# Mutating a nanobody against a helix-turn-helix protein from Tepidibacter

Our target is a helix-turn-helix protein from Tepidibacter, possibly one domain of a longer chain.

Target sequence: MKDIISNRLKFIRLSLKMSQKNFSNFLNISLRTYQSIEQGRKHPGLITIIKIANKLGVSLDWLLGRDLKYIYGTDADIIELIKFKTSNKYQNK

Starting nanobody, numbered sequentially along the chain: QVQLQESGGGLVQAGGSLRLSCAASRSIFSSRFMNWYRQPPGMQRELVATISSSGSTNYADSVKGRFTISRDRARNTVYLQMNSLKPEDTGVYYCNAVFFNLPRMRMREYWGQGTQVTVSS

Folding the sequences together gives this model.
């Protein structure tokens, strides 16, 4: 059974067109451990997931799949959402 | 629209060095990842180097220890320092910027037009 962490790590890896070996090297974790995490056989420990998030530059809330309704609506989140919409939807052509 | 412009390619003797530059022309340059790819003659495009927004780097095994990717945020420019060049490094080098909409699980990427690197023996 795959979980949210597995799906999101795979999404980034495939977006970067990396093999599991290359991606595990990038994350500085063993290939065997990474494969277990991506296949959903094993969850990363607390220190490992923080290390992964820092390496990838993603929030723990996103990586862990925290429901946006519990974090959405802070001033910082709203500012980042506005910046994202402006840069993607209304960029000059 | 983000436009990427590579420069610094050319002809160089084996063992030589080149520095490639990739500059964004008119947009906010806040990508999650910047990449260098290369396409050798008659082959598929391959990933050479990656730098994340946090500064973490990754390299293809064939270039580790010889190539260095770096980023100048103030100038919206990414560099690829290529040392100890070999004939097999010959190809068109492309800059690639990757943006994510993480909540929606979407990515958007931009490519430069490429710069030719030719390494003669």
């Amino acid at each position: 059974m795959k979980d949210i962490i597995s799906n999101r790590l795979k999404f980034i890896r495939l977006s970067l067109k990396m093999s599991q070996k290359n991606f595990s090297n990038f994350l500085n974790i063993s290939l065997r451990t990474y494969q277990s995490i991506e296949q959903g056989r094993k969850h990363p420990g607390l220190i490992t997931i923080i290390k992964i998030a820092n390496k990838l530059g993603v929030s723990l809330d996103w990586l862990l799949g925290r429901d946006l309704k519990y974090i959405y609506g802070t001033d910082a989140d709203i500012i980042e959402l506005i910046k994202f919409k402006t840069s993607n939807k209304y960029q000059n052509k | 629209q983000v436009q990427l412009q590579e420069s610094g390619g050319g002809l160089v003797q084996a063992g030589g060095s080149l520095r490639l530059s990739c500059a964004a022309s008119r947009s906010i340059f806040s990508s999650r990842f910047m990449n260098w790819y290369r396409q050798p003659p008659g082959m598929q495009r391959e990933l050479v180097a990656t730098i994340s927004s946090s500064g973490s780097t990754n390299y293809a095994d064939s270039v580790k220890g010889r190539f260095t990717i770096s980023r100048d945020r103030a100038r919206n420019t990414v560099y690829l320092q290529m040392n100890s060049l070999k004939p097999e490094d010959t190809g068109v080098y492309y800059c690639n910027a990757v943006f994510f909409n993480l909540p929606r699980m979407r990515m958007r990427e931009y490519w430069g037009q490429g710069t030719q690197v030719t390494v003669s023996s």

Every structure and effect we discuss is a computed prediction, and none rests on a binding measurement.

Round 1. We begin with S56Q/N58L in the nanobody's CDR2, and the predicted stability of the complex is about unchanged. Ser56 and Asn58 both rest on the target's Phe26. Gln56 adds packing and a hydrogen bond with target Lys55, while Leu58 spreads onto target Met18, Asn22 and Asn25. But the nanobody's Ser52 and Ser54 lose hydrogen bonds to the target backbone at Lys55 and Asn54, respectively, so gains and losses may cancel. The starting design remains the running best.

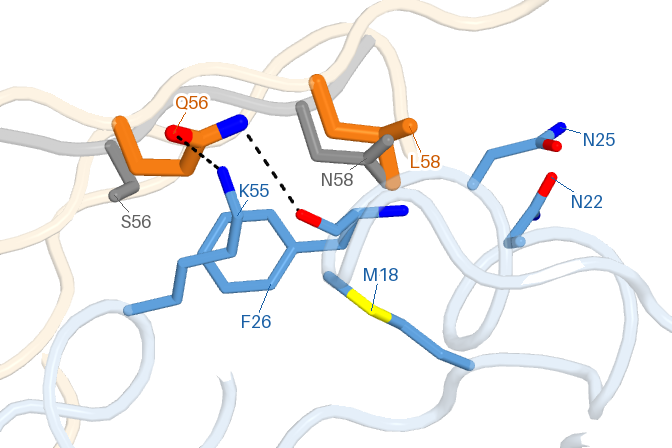
S56Q/N58L beside target Met18, Asn22, Asn25, Phe26 and Lys55, with old side chains in gray, new ones in orange and target residues in blue. In every panel, a dashed line is a polar contact in that particular model; a bond that most other predictions lack is treated as absent in the text.

Round 2. F33L/S53Y is predicted to destabilize the complex severely. Phe33, in CDR1, lies against the target's Ile12, Leu16, Phe26 and Leu56, whereas Ser53, in CDR2, only grazes target Gly57. The mutant cannot be placed reliably, so we have no new contacts to inspect. Leucine may cover that hydrophobic patch less fully, or tyrosine may be too bulky near Gly57. We keep neither.

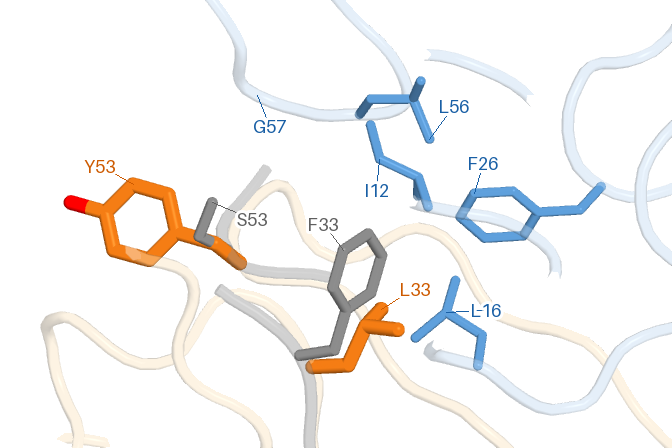
F33L/S53Y with target Ile12, Leu16, Phe26, Leu56 and Gly57.

Round 3. With L102F/P103I in CDR3, the prediction is a less stable complex. Leu102 sits against the target's Val58 and Trp62, and its backbone hydrogen-bonds to Trp62, a residue that Pro103 just brushes. The mutant's binding geometry is uncertain. Proline restricts the backbone, so removing it might loosen the loop, but we cannot separate that from the larger side chain next door. The starting design stays.

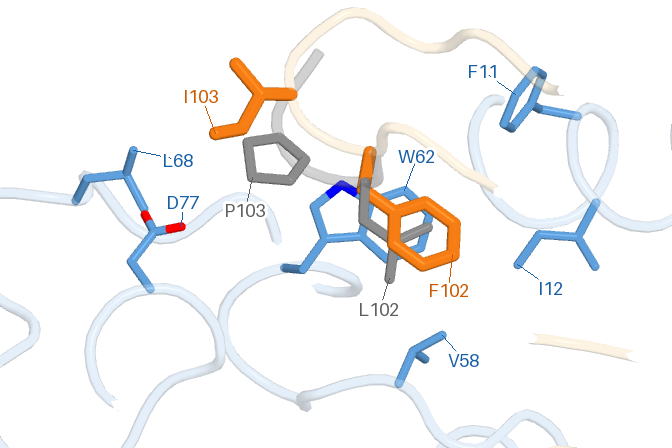
L102F/P103I among target residues including Phe11, Ile12, Val58 and Trp62.

Round 4. R32H/N58S/F100N changes all three CDRs and is predicted to destabilize the complex greatly. Before mutation, Arg32 hydrogen-bonds to the backbone of target Gly57, Asn58 meets target Phe26, and Phe100 covers target Phe11 and Ser15. Afterward, no dependable arrangement emerges. Replacing an aromatic ring with a small polar amide beside Phe11 is a plausible cost, although the other mutations could contribute. All three are dropped.

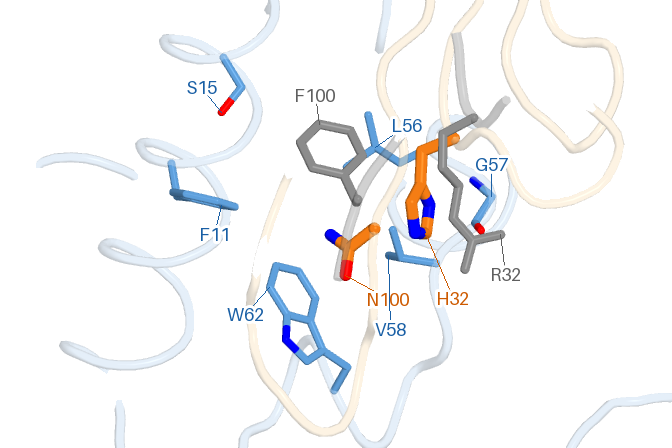
F100N and R32H with target Phe11, Ser15, Leu56, Gly57, Val58 and Trp62.

Round 5. For R32Q/N58W, we see a large predicted stabilization of the complex. Gln32 gives up arginine's hydrogen bond and only skims the target's Leu56 and Gly57. Where Asn58 reached just target Phe26, Trp58 also lies along Met18, Asn22 and Asn25, hydrogen-bonding to Asn25 and to the Asn22 backbone. Leucine reached the same residues in round 1 without those bonds, which suggests that this patch suits a broad ring with a polar group. Still, the nanobody also shifts on the target, and neither mutation is tested alone. The pair becomes the running best.

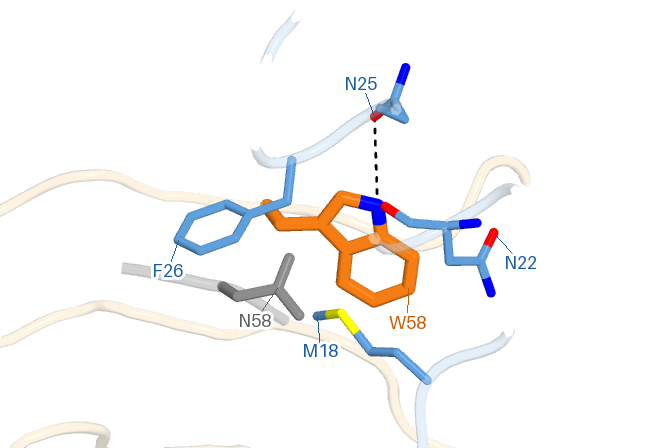
N58W with target Met18, Asn22, Asn25 and Phe26.

Round 6. R104Y/M105L, in CDR3, is predicted to make the complex much less stable. Position 104 has no persistent contact with the target as either arginine or tyrosine. Met105, however, spans the target's Arg8, Phe11 and Trp62, and Leu105 retains only Phe11. We can infer that a shorter, branched side chain struggles to follow the surface that flexible methionine covers. The running best is unchanged.

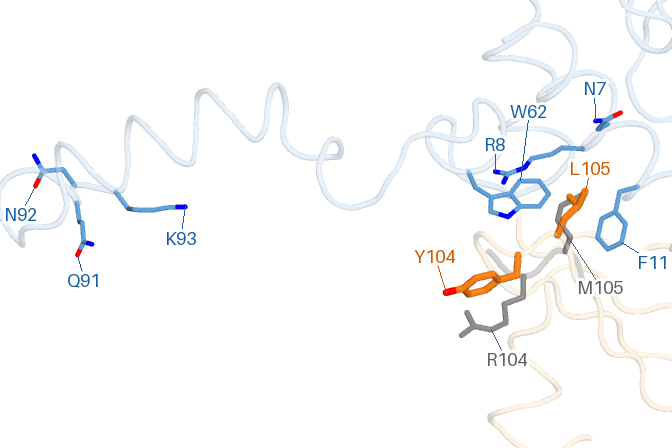
M105L/R104Y with target residues including Asn7, Arg8, Phe11 and Trp62.

Round 7. Next comes S56I/E109F, with a strong predicted destabilization. In the running best, the nanobody's Ser56 nestles against target Phe26 and Lys55, and Glu109, in CDR3, forms a salt bridge with target Lys17. The mutant's placement is unresolved. Phenylalanine cannot make that salt bridge, and branched isoleucine may fit poorly where serine sat. We discard both.

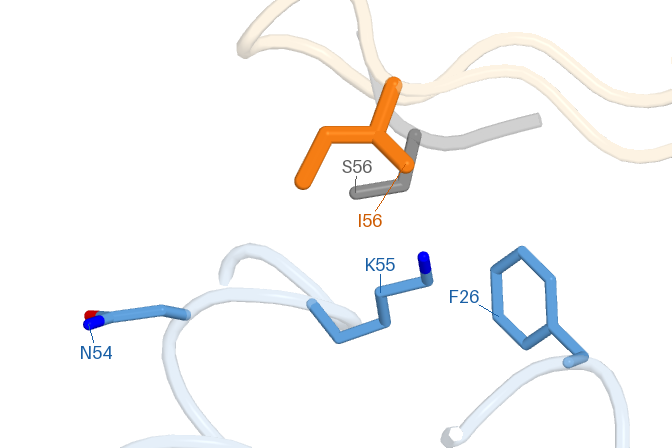
S56I with target Phe26, Asn54 and Lys55.

Round 8. W58H/R104S/R106S is predicted to destabilize the complex markedly. The nanobody's His58 still meets target Met18, Asn22 and Phe26, but it loses contact with Asn25 and makes none of tryptophan's hydrogen bonds. In CDR3, position 104 stays clear of the target and position 106 stays at the fringe of target Phe11. The visible loss is thus at 58, consistent with a need for the larger ring, though indirect effects of the serines remain possible. Trp58 and both arginines stay.

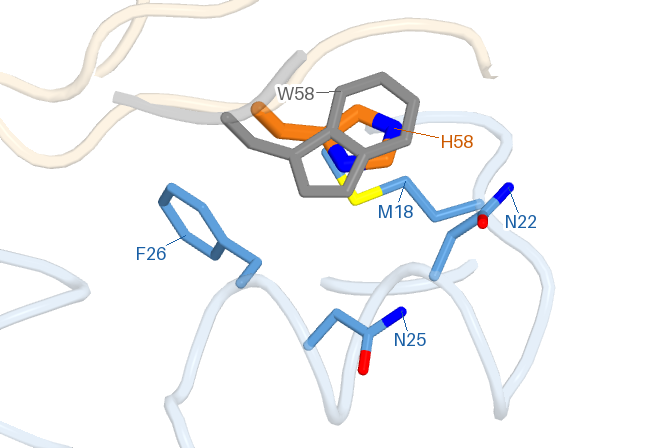
W58H with target Met18, Asn22, Asn25 and Phe26.

Round 9. The complex is predicted to be far less stable with N35F/S56R/P103I. Asn35, in CDR1, lightly touches target Leu16, Ser56 lies against target Phe26 and Lys55, and Pro103 borders target Trp62. We get no trustworthy structure for the mutant. Added bulk at 35, a positive charge near Lys55 and a freer CDR3 are all candidate explanations. Nothing is carried forward.

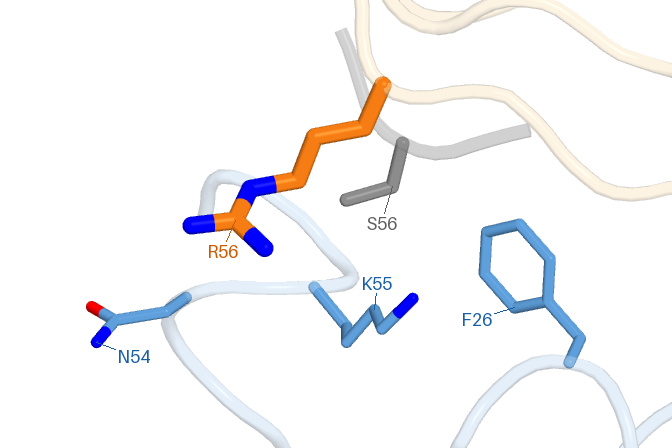
S56R with target Phe26, Asn54 and Lys55.

Round 10. N35D/P103I/R104Y is predicted to destabilize the complex. The nanobody's Asp35 grazes target Leu16 as asparagine did, Ile103 loses proline's faint contact with target Trp62, and Tyr104 finds no lasting partner. These small differences do not explain the result. Each design containing P103I has fared worse, hinting at a role for proline in loop shape, but that mutation never appears alone. The running best holds.

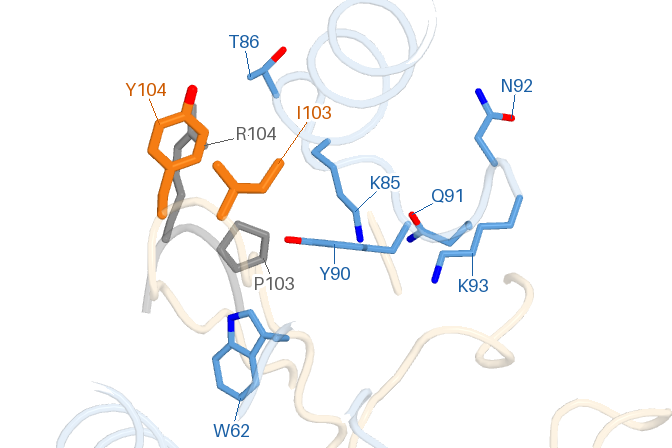
R104Y/P103I with target residues including Trp62, Tyr90, Gln91 and Asn92.

Round 11. T57L/L102M/E109Q also lowers the predicted stability of the complex. Position 57, in CDR2, remains at the edge of target Phe26, and Met102 preserves leucine's contacts with target Val58 and Trp62. Neutral Gln109 loses the salt bridge to target Lys17 and merely brushes Ser15. Elsewhere, the nanobody's Ser53 gains a hydrogen bond to the backbone of target Gly57, but Trp58 loses packing on target Asn25, and Met105 on target Trp62. Together with round 7, this suggests that the negative charge at 109 is useful, and we retain the running best.

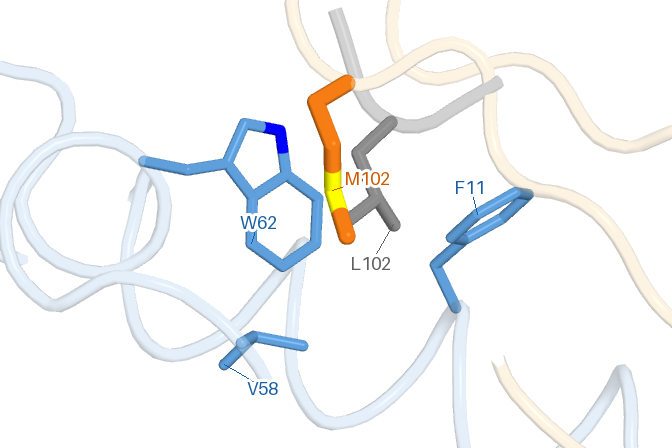
L102M with target Phe11, Val58 and Trp62.

Round 12. For S54L/L102F/M105W, the predicted effect is destabilizing. Leu54, in CDR2, trades serine's hydrogen bonds to the backbone of target Asn54 and Lys55 for packing on Gly57. The nanobody's Phe102 keeps leucine's contacts, so a ring can be accommodated there. Trp105 holds target Arg8 and Phe11 and gains Asn7, but lets go of Trp62. As in rounds 6 and 11, losing the contact between position 105 and Trp62 accompanies a poorer prediction, although here the lost hydrogen bonds could also matter. The mutations are set aside.

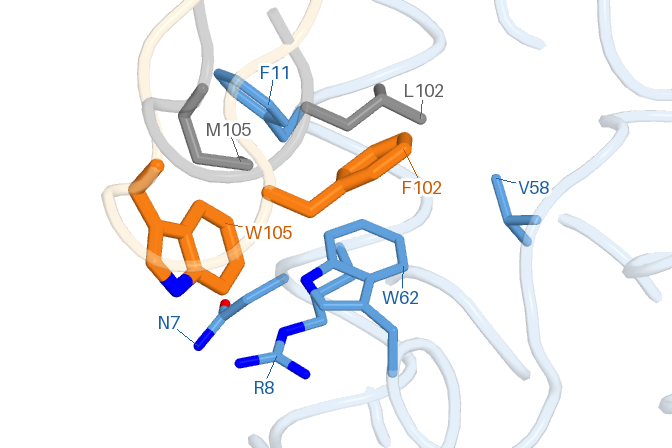
M105W/L102F with target Asn7, Arg8, Phe11, Val58 and Trp62.

Round 13. S53N/S54V/R106E is predicted to stabilize the complex. In CDR2, Asn53 skims target Leu56 and Gly57 as serine did, and Val54 exchanges serine's hydrogen bonds for packing on Gly57. Glu106, in CDR3, remains peripheral to target Phe11. The nanobody's Phe33 even loses target Ile12, and Ser52 loses its bond to the backbone of target Lys55, so the contacts offer little explanation. Reversing the charge at 106 might suit a target rich in lysine and arginine, though no new salt bridge appears. We do learn that Ser54's bonds are dispensable in this combination, which becomes the running best.

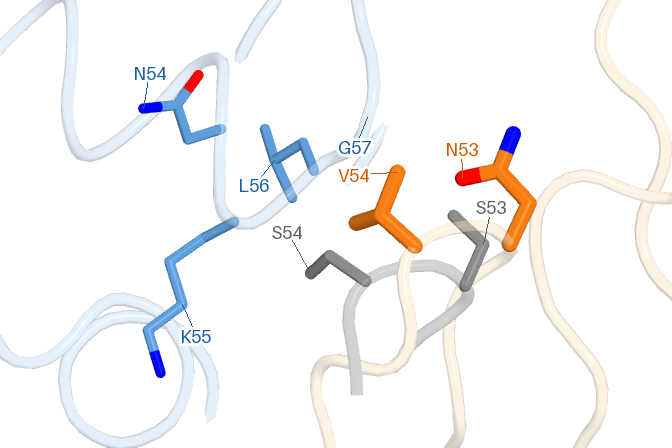
S54V/S53N with target Asn54, Lys55, Leu56 and Gly57.

Round 14. With S30P/T50R, predicted stability falls sharply. Position 30, in CDR1, has no regular target contact before or after. Thr50, in CDR2, rests on target Met18, whereas Arg50 turns to target Leu16, packing against it and hydrogen-bonding to its backbone. The nanobody's Phe100 also gains Leu16, but framework Leu47 loses target Met18, and Trp58 loses its bond to the backbone of target Asn22 and its packing on Asn25. The long arginine seems to disturb its neighbors, and proline could also reshape CDR1. Neither is kept.

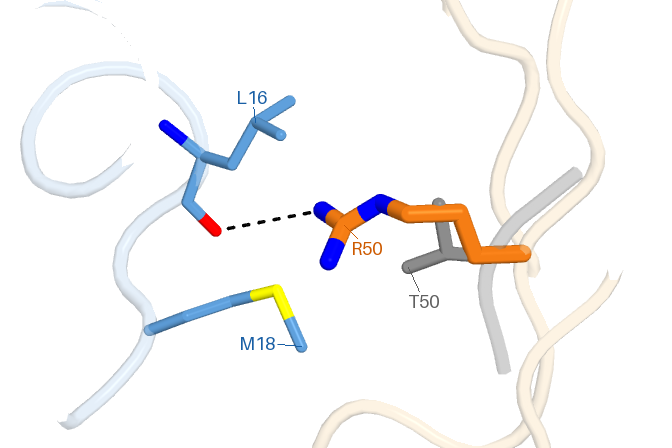
T50R with target Leu16 and Met18.

Round 15. S30A/S56R brings a large predicted destabilization. The nanobody's Ala30, like serine, stays off the target. Ser56 in the current running best packs against target Phe26 and Lys55 and hydrogen-bonds to the Lys55 backbone. Arg56 keeps the packing and bonds to the Phe26 backbone instead, but brings its positive charge close to Lys55. Repulsion is a reasonable inference, fitting round 9 and the tolerance of neutral glutamine in round 1. The running best stands.

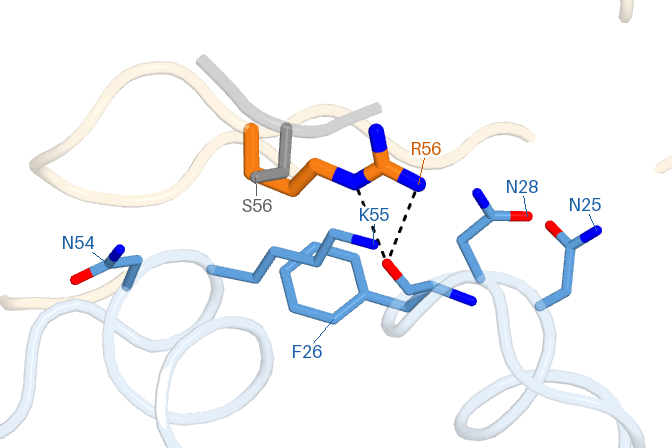
S56R with target Asn25, Phe26, Asn28, Asn54 and Lys55.

Round 16. S30L/T50D/T57E is predicted to destabilize the complex substantially. On the nanobody, Leu30 makes no sustained contact, Asp50 still meets target Met18, and Glu57 only brushes target Phe26, much as before. Phe33 regains target Ile12, but Trp58 loses both its packing and its hydrogen bond with target Asn25. Carboxylates beside hydrophobic residues may be costly to shield from water, so negative charge is apparently not helpful everywhere. Serine at 30 might also support its loop, since every design replacing it fares poorly. We drop all three.

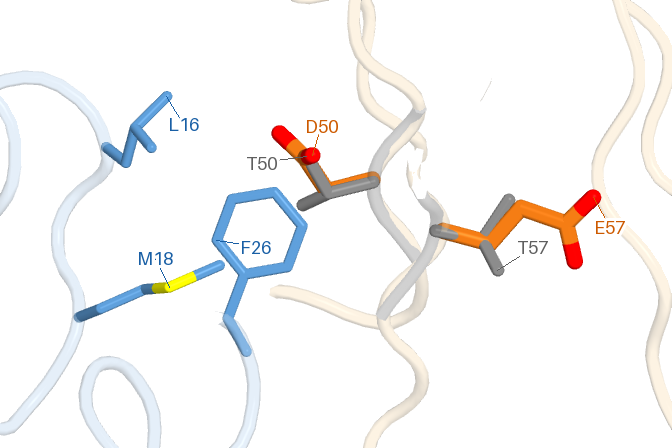
T50D/T57E with target Leu16, Met18 and Phe26.

Round 17. F29D/S31A/V98I is predicted to make the complex more stable. Positions 29 and 31, in CDR1, have no consistent target contact in either form. In CDR3, Val98 only grazes target Ser15 and Leu16, while the slightly larger Ile98 packs against Leu16. The nanobody's Phe33 recovers target Ile12, and Gln32 and framework Tyr37 gain hydrogen bonds to the backbone of target Leu56 and Leu16, respectively. Better filling beside Leu16 is a plausible reason, though the CDR1 mutations may help indirectly. This is the new running best.

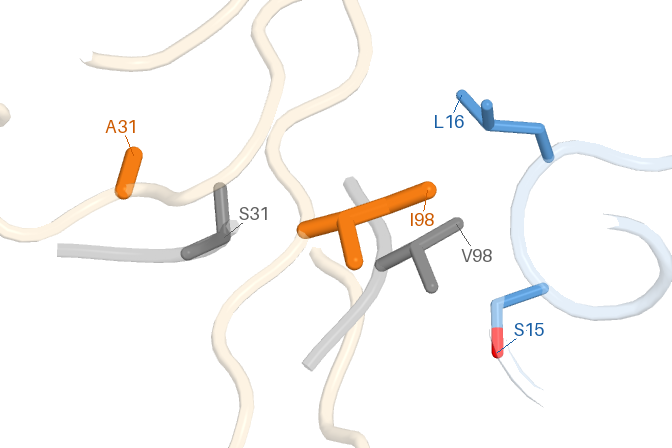
V98I and S31A with target Ser15 and Leu16.

The best design overall is that of round 17, carrying F29D/S31A/R32Q/S53N/S54V/N58W/V98I/R106E. Its complex is predicted to be far more stable than the starting one, and its interface is modelled with confidence.

Final nanobody: QVQLQESGGGLVQAGGSLRLSCAASRSIDSAQFMNWYRQPPGMQRELVATISNVGSTWYADSVKGRFTISRDRARNTVYLQMNSLKPEDTGVYYCNAIFFNLPRMEMREYWGQGTQVTVSS

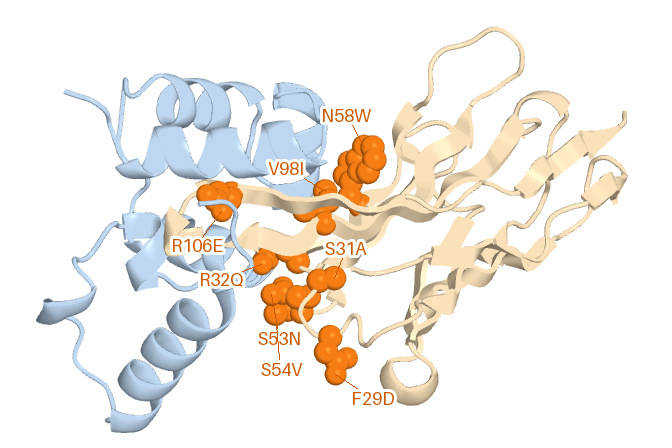
The whole final complex, with the target in pale blue, the nanobody in pale orange and side chains that differ from the start as orange spheres.

So what does this target want from a binder? Remembering that the mutations always come in groups, we can say that the predictions favor broad hydrophobic coverage of its helices. That means Phe33 on target Ile12, Leu16, Phe26 and Leu56, Ile98 against Leu16, and Phe100 and Met107 over Phe11 and Ser15. Leu102 meets target Val58 and Trp62, while flexible Met105 connects Arg8, Phe11 and Trp62. At binder position 58, the predictions favor tryptophan, which both covers and hydrogen-bonds to the patch around target Asn22 and Asn25.

Around the target's loops, they favor polar partners: Gln32, Asn53 and Tyr37 for the exposed backbone, and negatively charged Glu109 for Lys17. Small, uncharged residues suit binder positions 50 and 56, and Ser30 and Pro103 seem worth preserving. They disfavor positive charge beside target Lys55, either charge at binder position 50, smaller replacements for the interface's aromatic rings, and mutations that pull Trp58 away from target Asn25 or position 105 away from target Trp62.